Student: How does a binder hold a patch where arginines, a lysine and a glutamate sit among a few hydrophobic side chains? The target is a cyclic nucleotide-binding protein, and the binder is an 87-residue minibinder.

Target sequence: MTIKYLLDNSYKPSLYKKGDVIYEPGAQPRAVYFIKTGKVRMVTVNDDGKEFIQGIFKSNEYFGEPALLVNKPYLAYTIATQDSEIIVVKGEEFFKMLKEHPDFSMKLIQTLSHRLFYKSMMLEELANEHAEHRIRTLIAYLFKDVEHTQELKVTRQQLADMSGLRVETVIRIIKKLSDQKELKLVRGKIIRI

Starting binder: DEIERLIRIIRDPNSTISEVVDAQRRAIDDGEAKKAALAIYSNIASGAYKGSDEDKEIALLYAIDNQEDEEVLNMLEELLAEVERRQ

The two are predicted to dock like this:
């Protein structure tokens, strides 16, 4: 509905090439970004220069709304990870859209609530220095959307970026969890038991 | 060029697992996932790679995660199975 709604109301996508930065930390929130086609990575960088993935957004998803909703500067970089068509909706038009479309507003509340729940779980894990526990928590969270015996479709690099661990560490832990029968590996693919 | 440098690191028997994974990641980001996969396959399958059996598993799983070519996937998966049997 959202992309179709925007196109029907004369919004035109802007083109972003792979690697283009859409916004940076500290910039004033002026718009919400709706992905027609493509993929965007949301990244924060700590004092040591290490990147942490805050989110990955694909076609029919949107980003940038939290900063706009609370009227605070953007907190992260957003970078197109492939050529992307993105509709830019200015703040006042976004707020009008929220008022006029309660179904969209309810969906936004649900999306934000899920993100908050995940970040709360990950904050507890960051206070726990044990890398294995961190991966266990992440995997359990992701498995909630995967039926038993089905594949969890994520790469080890994605798990590394989401957990703040090195990919080598994630691979070692996943192997260990398989040996402990907490998940199953079939030709390298992660299967929910 | 940069891709050739990355492939050289992946093929180098003496590269650390961190150097191999980083080079694979960069090559994949540049659209050369198949070249990177074949490079690590060659290094491990020839028996030249000096990394541990665990290092070999890590490098192969990383390549599998990022490869879409079915023939290359089958090669990687068979080699992974062989490495796992030696443990």
């Amino acid at each position: 509905m959202t992309i179709k709604y925007l196109l029907d109301n004369s919004y035109k996508p802007s083109l972003y090439k792979k690697g283009d930065v859409i916004y940076e930390p500290g910039a004033q929130p002026r718009a919400v970004y709706f992905i027609k086609t493509g993929k965007v990575r949301m990244v924060t960088v700590n004092d040591d220069g290490k990147e942490f993935i805050q989110g990955i957004f694909k076609s029919n998803e949107y980003f940038g709304e939290p900063a706009l909703l609370v009227n605070k500067p953007y907190l992260a970089y957003t970078i197109a990870t492939q050529d992307s068509e993105i509709i830019v909706v200015k703040g006042e038009e976004f707020f009008k859209m929220l008022k006029e479309h309660p179904d969209f507003s309810m969906k936004l509340i649900q999306t934000l609530s899920h993100r908050l729940f995940y970040k709360s779980m990950m904050l507890e894990e960051l206070a726990n220095e044990h890398a294995e526990h961190r991966i266990r928590t992440l995997i359990a969270y992701l498995f909630k959307d995967v039926e038993h015996t089905q594949e969890l479709k994520v790469t080890r690099q994605q798990l590394a970026d989401m957990s703040g661990l090195r990919v080598e560490t994630v691979i070692r832990i996943i192997k260990k969890l398989s040996d402990q029968k907490e998940l199953k590996l079939v030709r390298g693919k992660i299967i929910r038991i | 060029d940069e891709i050739e440098r990355l492939i050289r690191i992946i093929r180098d028997p003496n590269s650390t697992i961190s150097e191999v994974v980083d080079a694979q990641r960069r090559a994949i980001d540049d659209g050369e996932a198949k070249k990177a996969a074949l490079a690590i396959y060659s290094n491990i399958a020839s028996g030249a790679y000096k990394g541990s059996d665990e290092d070999k598993e890590i490098a192969l799983l990383y390549a599998i995660d990022n490869q879409e070519d079915e023939e290359v996937l089958n090669m990687l998966e068979e080699l992974l199975a062989e490495v796992e049997r030696r443990q």

Tutor: It has to cover nonpolar surface while giving partners to any charges it shields from water. The starting design meets this largely helical site with helices 2, 4 and 5. All structures and binding effects here are computed predictions, not measurements.

Student: The first round is D65V. In binder helix 4, Asp65 rests against target Thr155 and makes both a salt bridge and a backbone hydrogen bond with target Arg156. Would you expect this substitution to loosen the hold?

Tutor: Yes, the predicted hold loosens, and no reliable pose emerges. Valine's side chain can form neither polar link, which probably explains the loss.

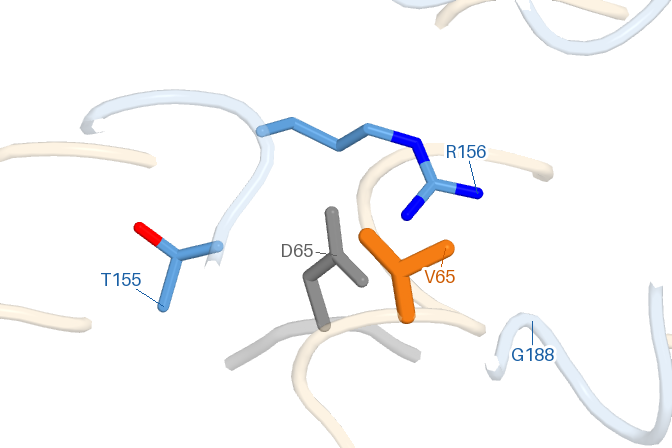
D65V beside target Thr155, Arg156 and Gly188, with the old side chain gray, the new one orange and target residues blue. Each close-up shows one of several predicted models, with close polar atoms joined by dashes; a bond that most other predictions lack is treated as absent in the text.

Student: Imagine the starting design with D65E and E77Y. Asp65 pairs with target Arg156, while Glu77, in helix 5, lies against target Arg187 and pairs with its charge. How would affinity compare?

Tutor: Predicted affinity is lower. With no dependable pose and two simultaneous substitutions, the cost cannot be assigned to either.

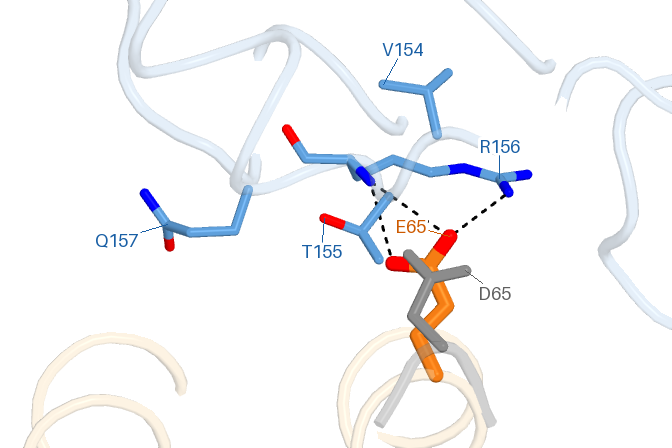
D65E near target Thr155, Arg156 and Gln157.

Student: Binder Ile58, in helix 4, nestles against target Glu168, Ile171 and Arg172. Is I58H worse at binding?

Tutor: Yes, it is predicted to be far worse. Its placement is uncertain, but a flat, polar ring may fit poorly against Ile171 and the carbon stems of its charged neighbours.

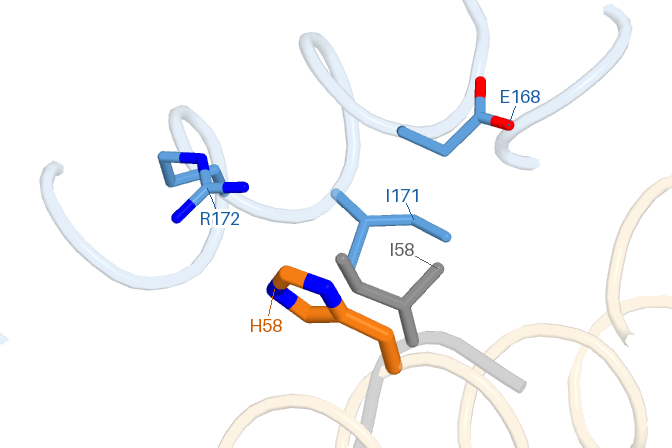
I58H with target Glu168, Ile171 and Arg172.

Student: Next come S18N, E57W, Y62W and E77Y together. Binder Ser18 hydrogen-bonds to target Glu168, Glu57 grazes target Lys175, Tyr62 hydrogen-bonds to target Gln157 and touches Val167, and Glu77 pairs with target Arg187. Would this hurt the grip?

Tutor: Yes, modelled binding weakens greatly, leaving no trustworthy pose. Two bulky tryptophans and disrupted polar pairings could all contribute.

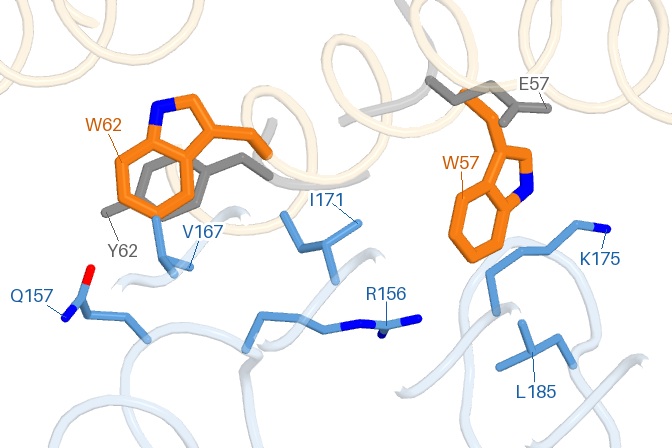
Y62W and E57W near target Gln157, Val167, Ile171 and Lys175.

Student: Binder Glu54, in helix 4, lies along target Arg172 and forms a salt bridge with it. Would you expect E54L to loosen the hold?

Tutor: Yes, it loosens in the prediction. The new contacts are unclear, but leucine cannot pair with arginine's charge, the likely cause.

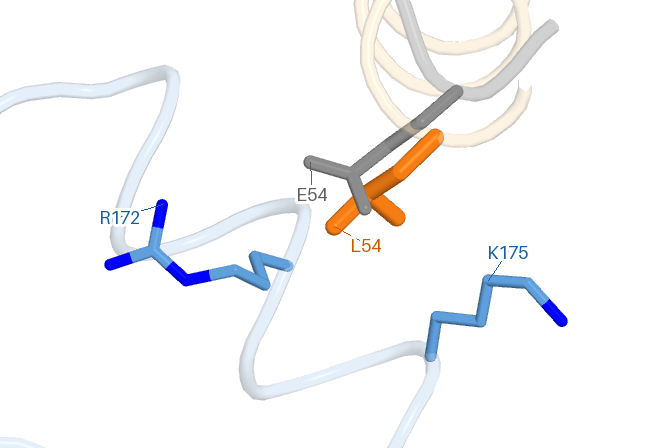
E54L beside target Arg172 and Lys175.

Student: Imagine only I58K, replacing the isoleucine against target Glu168, Ile171 and Arg172. How would affinity compare?

Tutor: Computed affinity is far lower, with no convincing pose. Lysine could in principle pair with Glu168, but placing a positive charge beside Ile171 and Arg172 probably costs more.

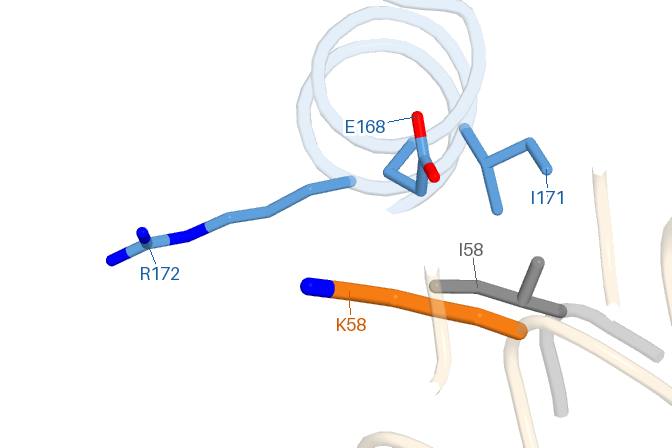
I58K with target Glu168, Ile171 and Arg172.

Student: I58M changes that same isoleucine, and comes with R25Q in helix 2, where Arg25 only brushes target Gln157. Is this variant worse at binding?

Tutor: Yes, it is predicted to be worse, so the starting design remains the best design so far. The pose is unresolved. Flexible methionine may fit less snugly than a branched side chain, though R25Q could also matter.

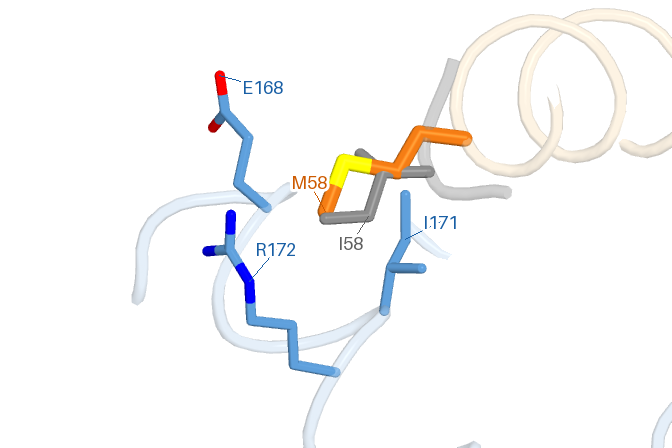
I58M with target Glu168, Ile171 and Arg172.

Student: Binder Leu61, in helix 4, scarcely reaches target Arg156, Ile171 and Gly188. Would L61Y hurt the grip?

Tutor: No, the predicted grip improves, and L61Y is carried forward. Tyr61 settles against target Ile171, Leu185 and Gly188, and binder Tyr62 now touches Ile171 too. The larger ring seems to cover nonpolar surface that leucine leaves open.

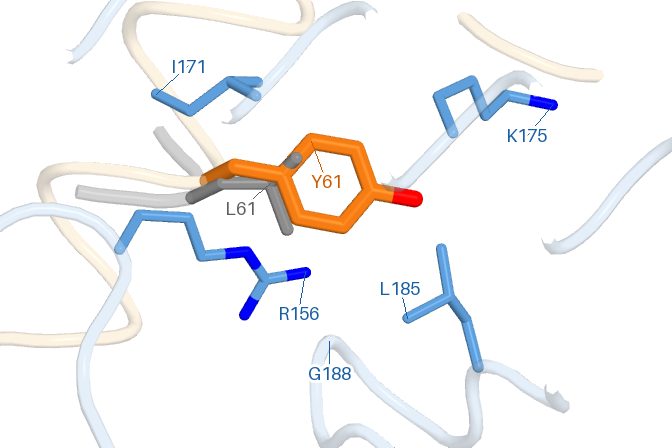
L61Y among target Arg156, Ile171, Leu185 and Gly188.

Student: Building on that, would you expect E54D to loosen the hold? It shortens the acid that lies along target Arg172 and pairs with it.

Tutor: No, the modelled hold is about the same, and Glu54 stays. Asp54 gives up the packing but retains the salt bridge. Taken with E54L, this suggests that charge matters more than length here.

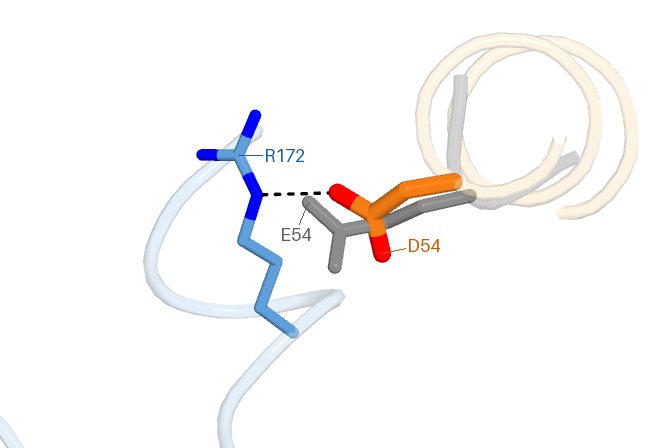
E54D beside target Arg172.

Student: Imagine the best design so far with only D1G, at a binder loop residue with no lasting target contact. How would affinity compare?

Tutor: Predicted affinity is comparable, and the substitution is not kept. Glycine makes no stable contact either, presumably why little changes.

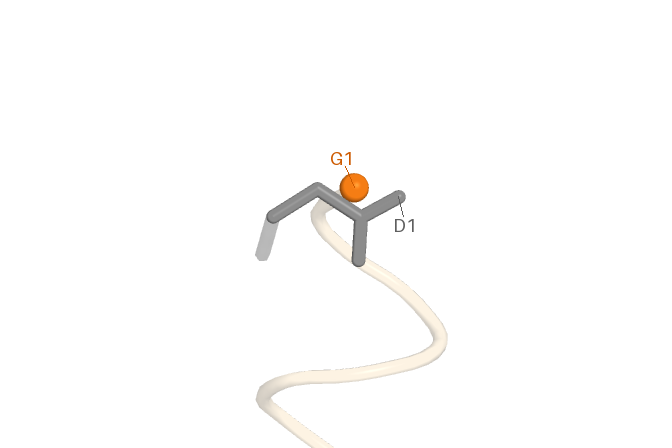
D1G, with no target residue close enough to draw.

Student: Is a variant with I58V and D65E worse at binding? Ile58 sits against target Glu168, Ile171 and Arg172, and Asp65 engages target Thr155 and Arg156.

Tutor: Yes, the prediction is worse. Both new residues keep those partners, and binder Val21, Arg25 and Asp55 gain contacts. However, binder Tyr61 loses target Gly188, and Tyr62 loses target Gln157 and Val167. The longer glutamate might nudge helix 4 and unseat the tyrosines, but neither substitution is tested alone.

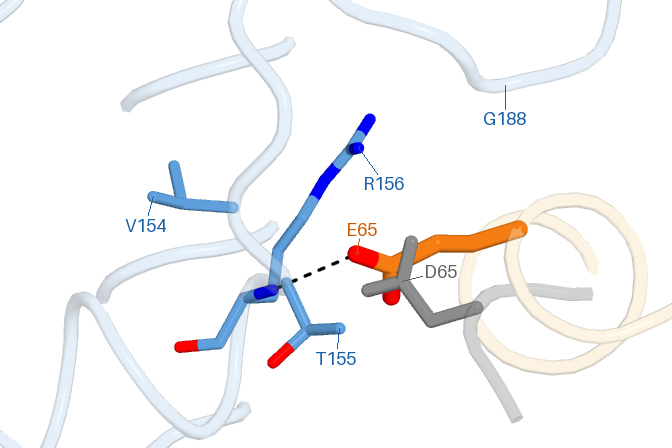
D65E near target Thr155, Arg156 and Gly188.

Student: Binder Glu4 in helix 1 and Ala48 in a loop have no regular target partner. Would you expect E4T with A48E to loosen the hold?

Tutor: No, the computed hold is essentially unchanged, and neither is retained. Both replacements also stay out of the interface.

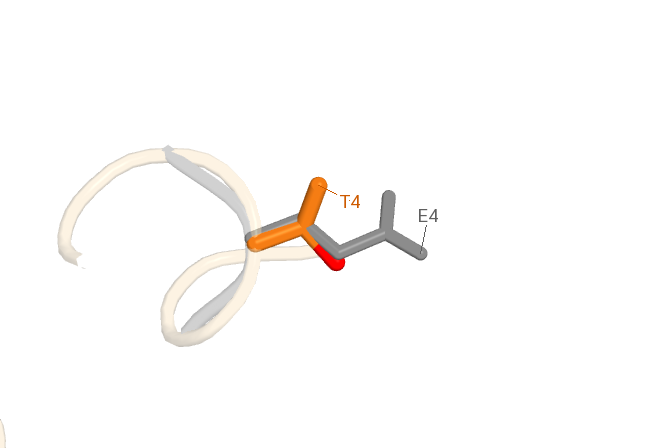
E4T, with the old binder laid onto the new pose and no target residue near enough to draw.

Student: Imagine E54V, D65A, N74L and E84Q together. Binder Glu54, Asp65 and Glu84 form salt bridges with target Arg172, Arg156 and Lys175 respectively, and Asn74 hydrogen-bonds to target Arg187. How would affinity compare?

Tutor: It is predicted to be far lower, and the binder cannot be placed reliably. Removing so many partners of the target's positive residues is the likely reason, though each substitution's share is unknown.

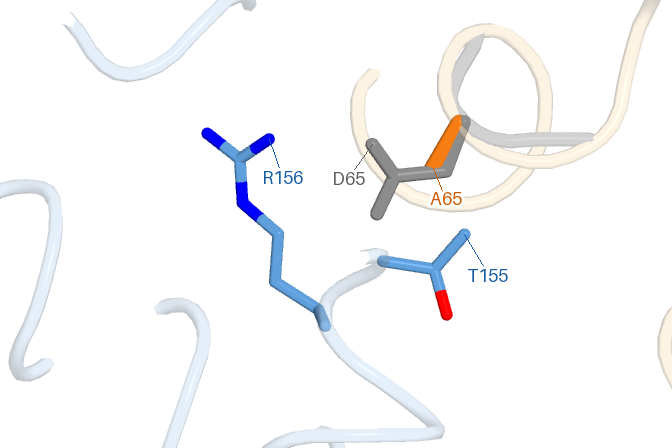
D65A near target Thr155 and Arg156, with the variant laid onto the earlier design's pose.

Student: Back at the isoleucine touching target Glu168, Ile171 and Arg172, is I58R worse at binding than the best design so far?

Tutor: Yes, far worse in the prediction. Arg58 forms a salt bridge with target Glu168 and touches Val167, but the binder shifts. Despite some new contacts elsewhere, Ser18 loses its hydrogen bond to target Glu168, Glu54 its packing against target Arg172, and Tyr61 its contact with target Leu185. A new charge pair apparently cannot make up for a poor fit.

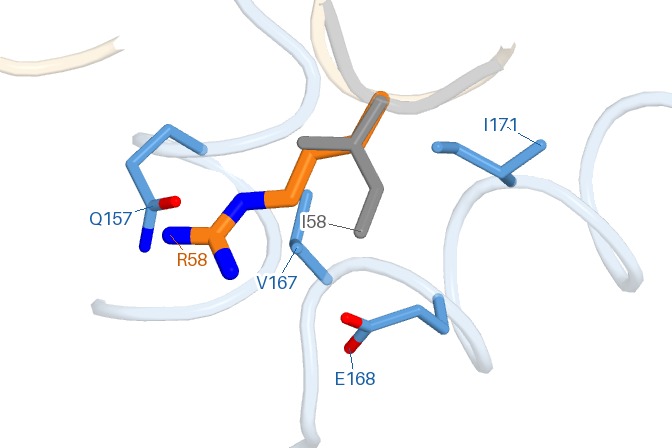
I58R near target Val167, Glu168 and Ile171, with the old binder laid onto the new pose.

Student: Binder Asn66, in helix 4, has no consistent target contact, while Glu77 lies against target Arg187 in a salt bridge. Would N66D with E77I hurt the grip?

Tutor: No, the modelled grip improves, and both join Tyr61. Ile77 still rests against Arg187 without the salt bridge, and Asp66 just grazes target Thr155. These contacts do not clearly explain the gain. Isoleucine may suit arginine's carbon stem, while Asp66 preserves the binder's overall charge.

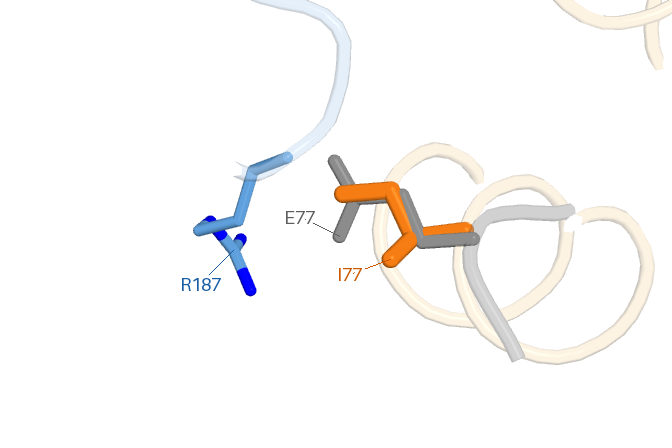
E77I beside target Arg187.

Student: Now take V21L, E54D, I58V and E84Q. Binder Val21, in helix 2, skims target Val167 and Glu168, and Glu54 pairs with target Arg172. Ile58 meets target Glu168, Ile171 and Arg172, and Glu84 now only brushes target Lys175. Would you expect a looser hold?

Tutor: No, the predicted hold tightens, and all four are carried forward. Leu21 presses against target Val167 and Glu168, Asp54 keeps the salt bridge, and Val58 keeps isoleucine's partners. Binder Asp55 and Glu57 gain salt bridges to target Arg172 and Lys175 respectively, while Gln84 has no lasting contact and Ser18 loses a hydrogen bond to target Arg166. Leucine's extra reach plausibly helps, but the credit belongs to the combination.

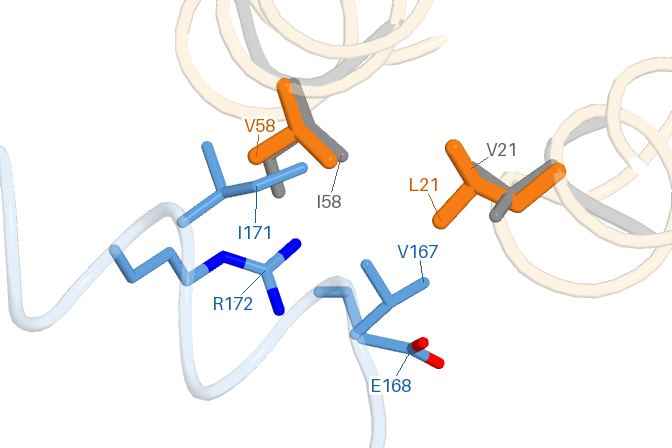
I58V and V21L with target Val167, Glu168, Ile171 and Arg172.

Student: Binder Asp30, in helix 2, has no stable target partner. Would D30G hurt the grip?

Tutor: No, binding is expected to hold steady, and Asp30 stays. Gly30 is likewise out of contact, which probably explains the indifference.

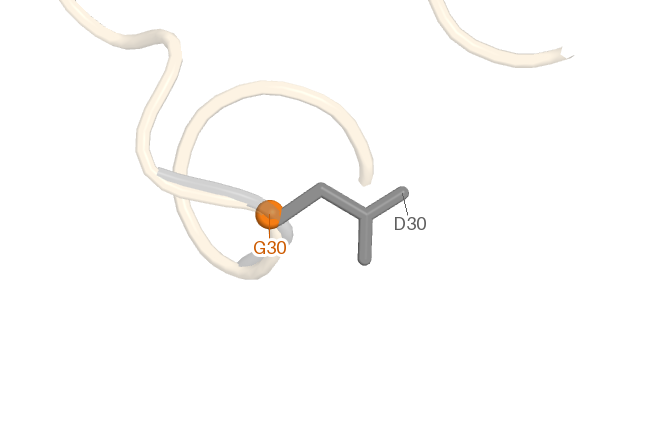
D30G, with no target residue close enough to draw.

Student: Which design comes out best overall?

Tutor: The one carrying V21L, E54D, I58V, L61Y, N66D, E77I and E84Q. It is predicted to bind far better than the start, with a confidently modelled interface.

Final binder: DEIERLIRIIRDPNSTISEVLDAQRRAIDDGEAKKAALAIYSNIASGAYKGSDDDKEVALYYAIDDQEDEEVLNMLIELLAEVQRRQ

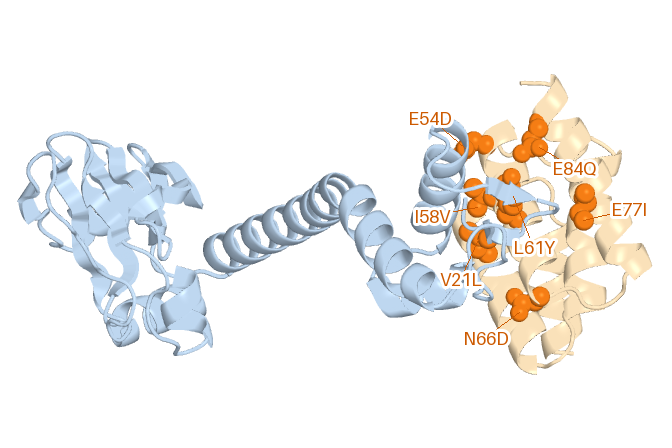
The final complex, with the target pale blue, the binder pale orange and side chains that differ from the start as orange spheres.

Student: So what does this target want from a binder?

Tutor: The predictions favor a closely fitted nonpolar centre. Binder position 58 suits isoleucine or, in the final combination, valine against target Ile171. Tyr61, the only gain traced to a single substitution, covers target Ile171, Leu185 and Gly188. Tyr62 and Leu21 extend the cover to target Val167.

Around that centre, they favor acids facing positive residues: binder Asp65 at target Arg156, either acid at position 54 along with Asp55 at target Arg172, and Glu57 at target Lys175. Target Arg187 takes a salt bridge from Glu70, a hydrogen bond from Asn74 and packing from Ile77. Binder Ser18 and Tyr62 add hydrogen bonds to target Glu168 and Gln157.

The predictions argue most clearly against histidine, lysine or arginine at binder position 58, and against hydrophobic replacements for the acids at 54 and 65. Glutamate at 65, methionine at 58, tyrosine at 77 and tryptophans at 57 and 62 also deserve caution, although they are tested only in combinations.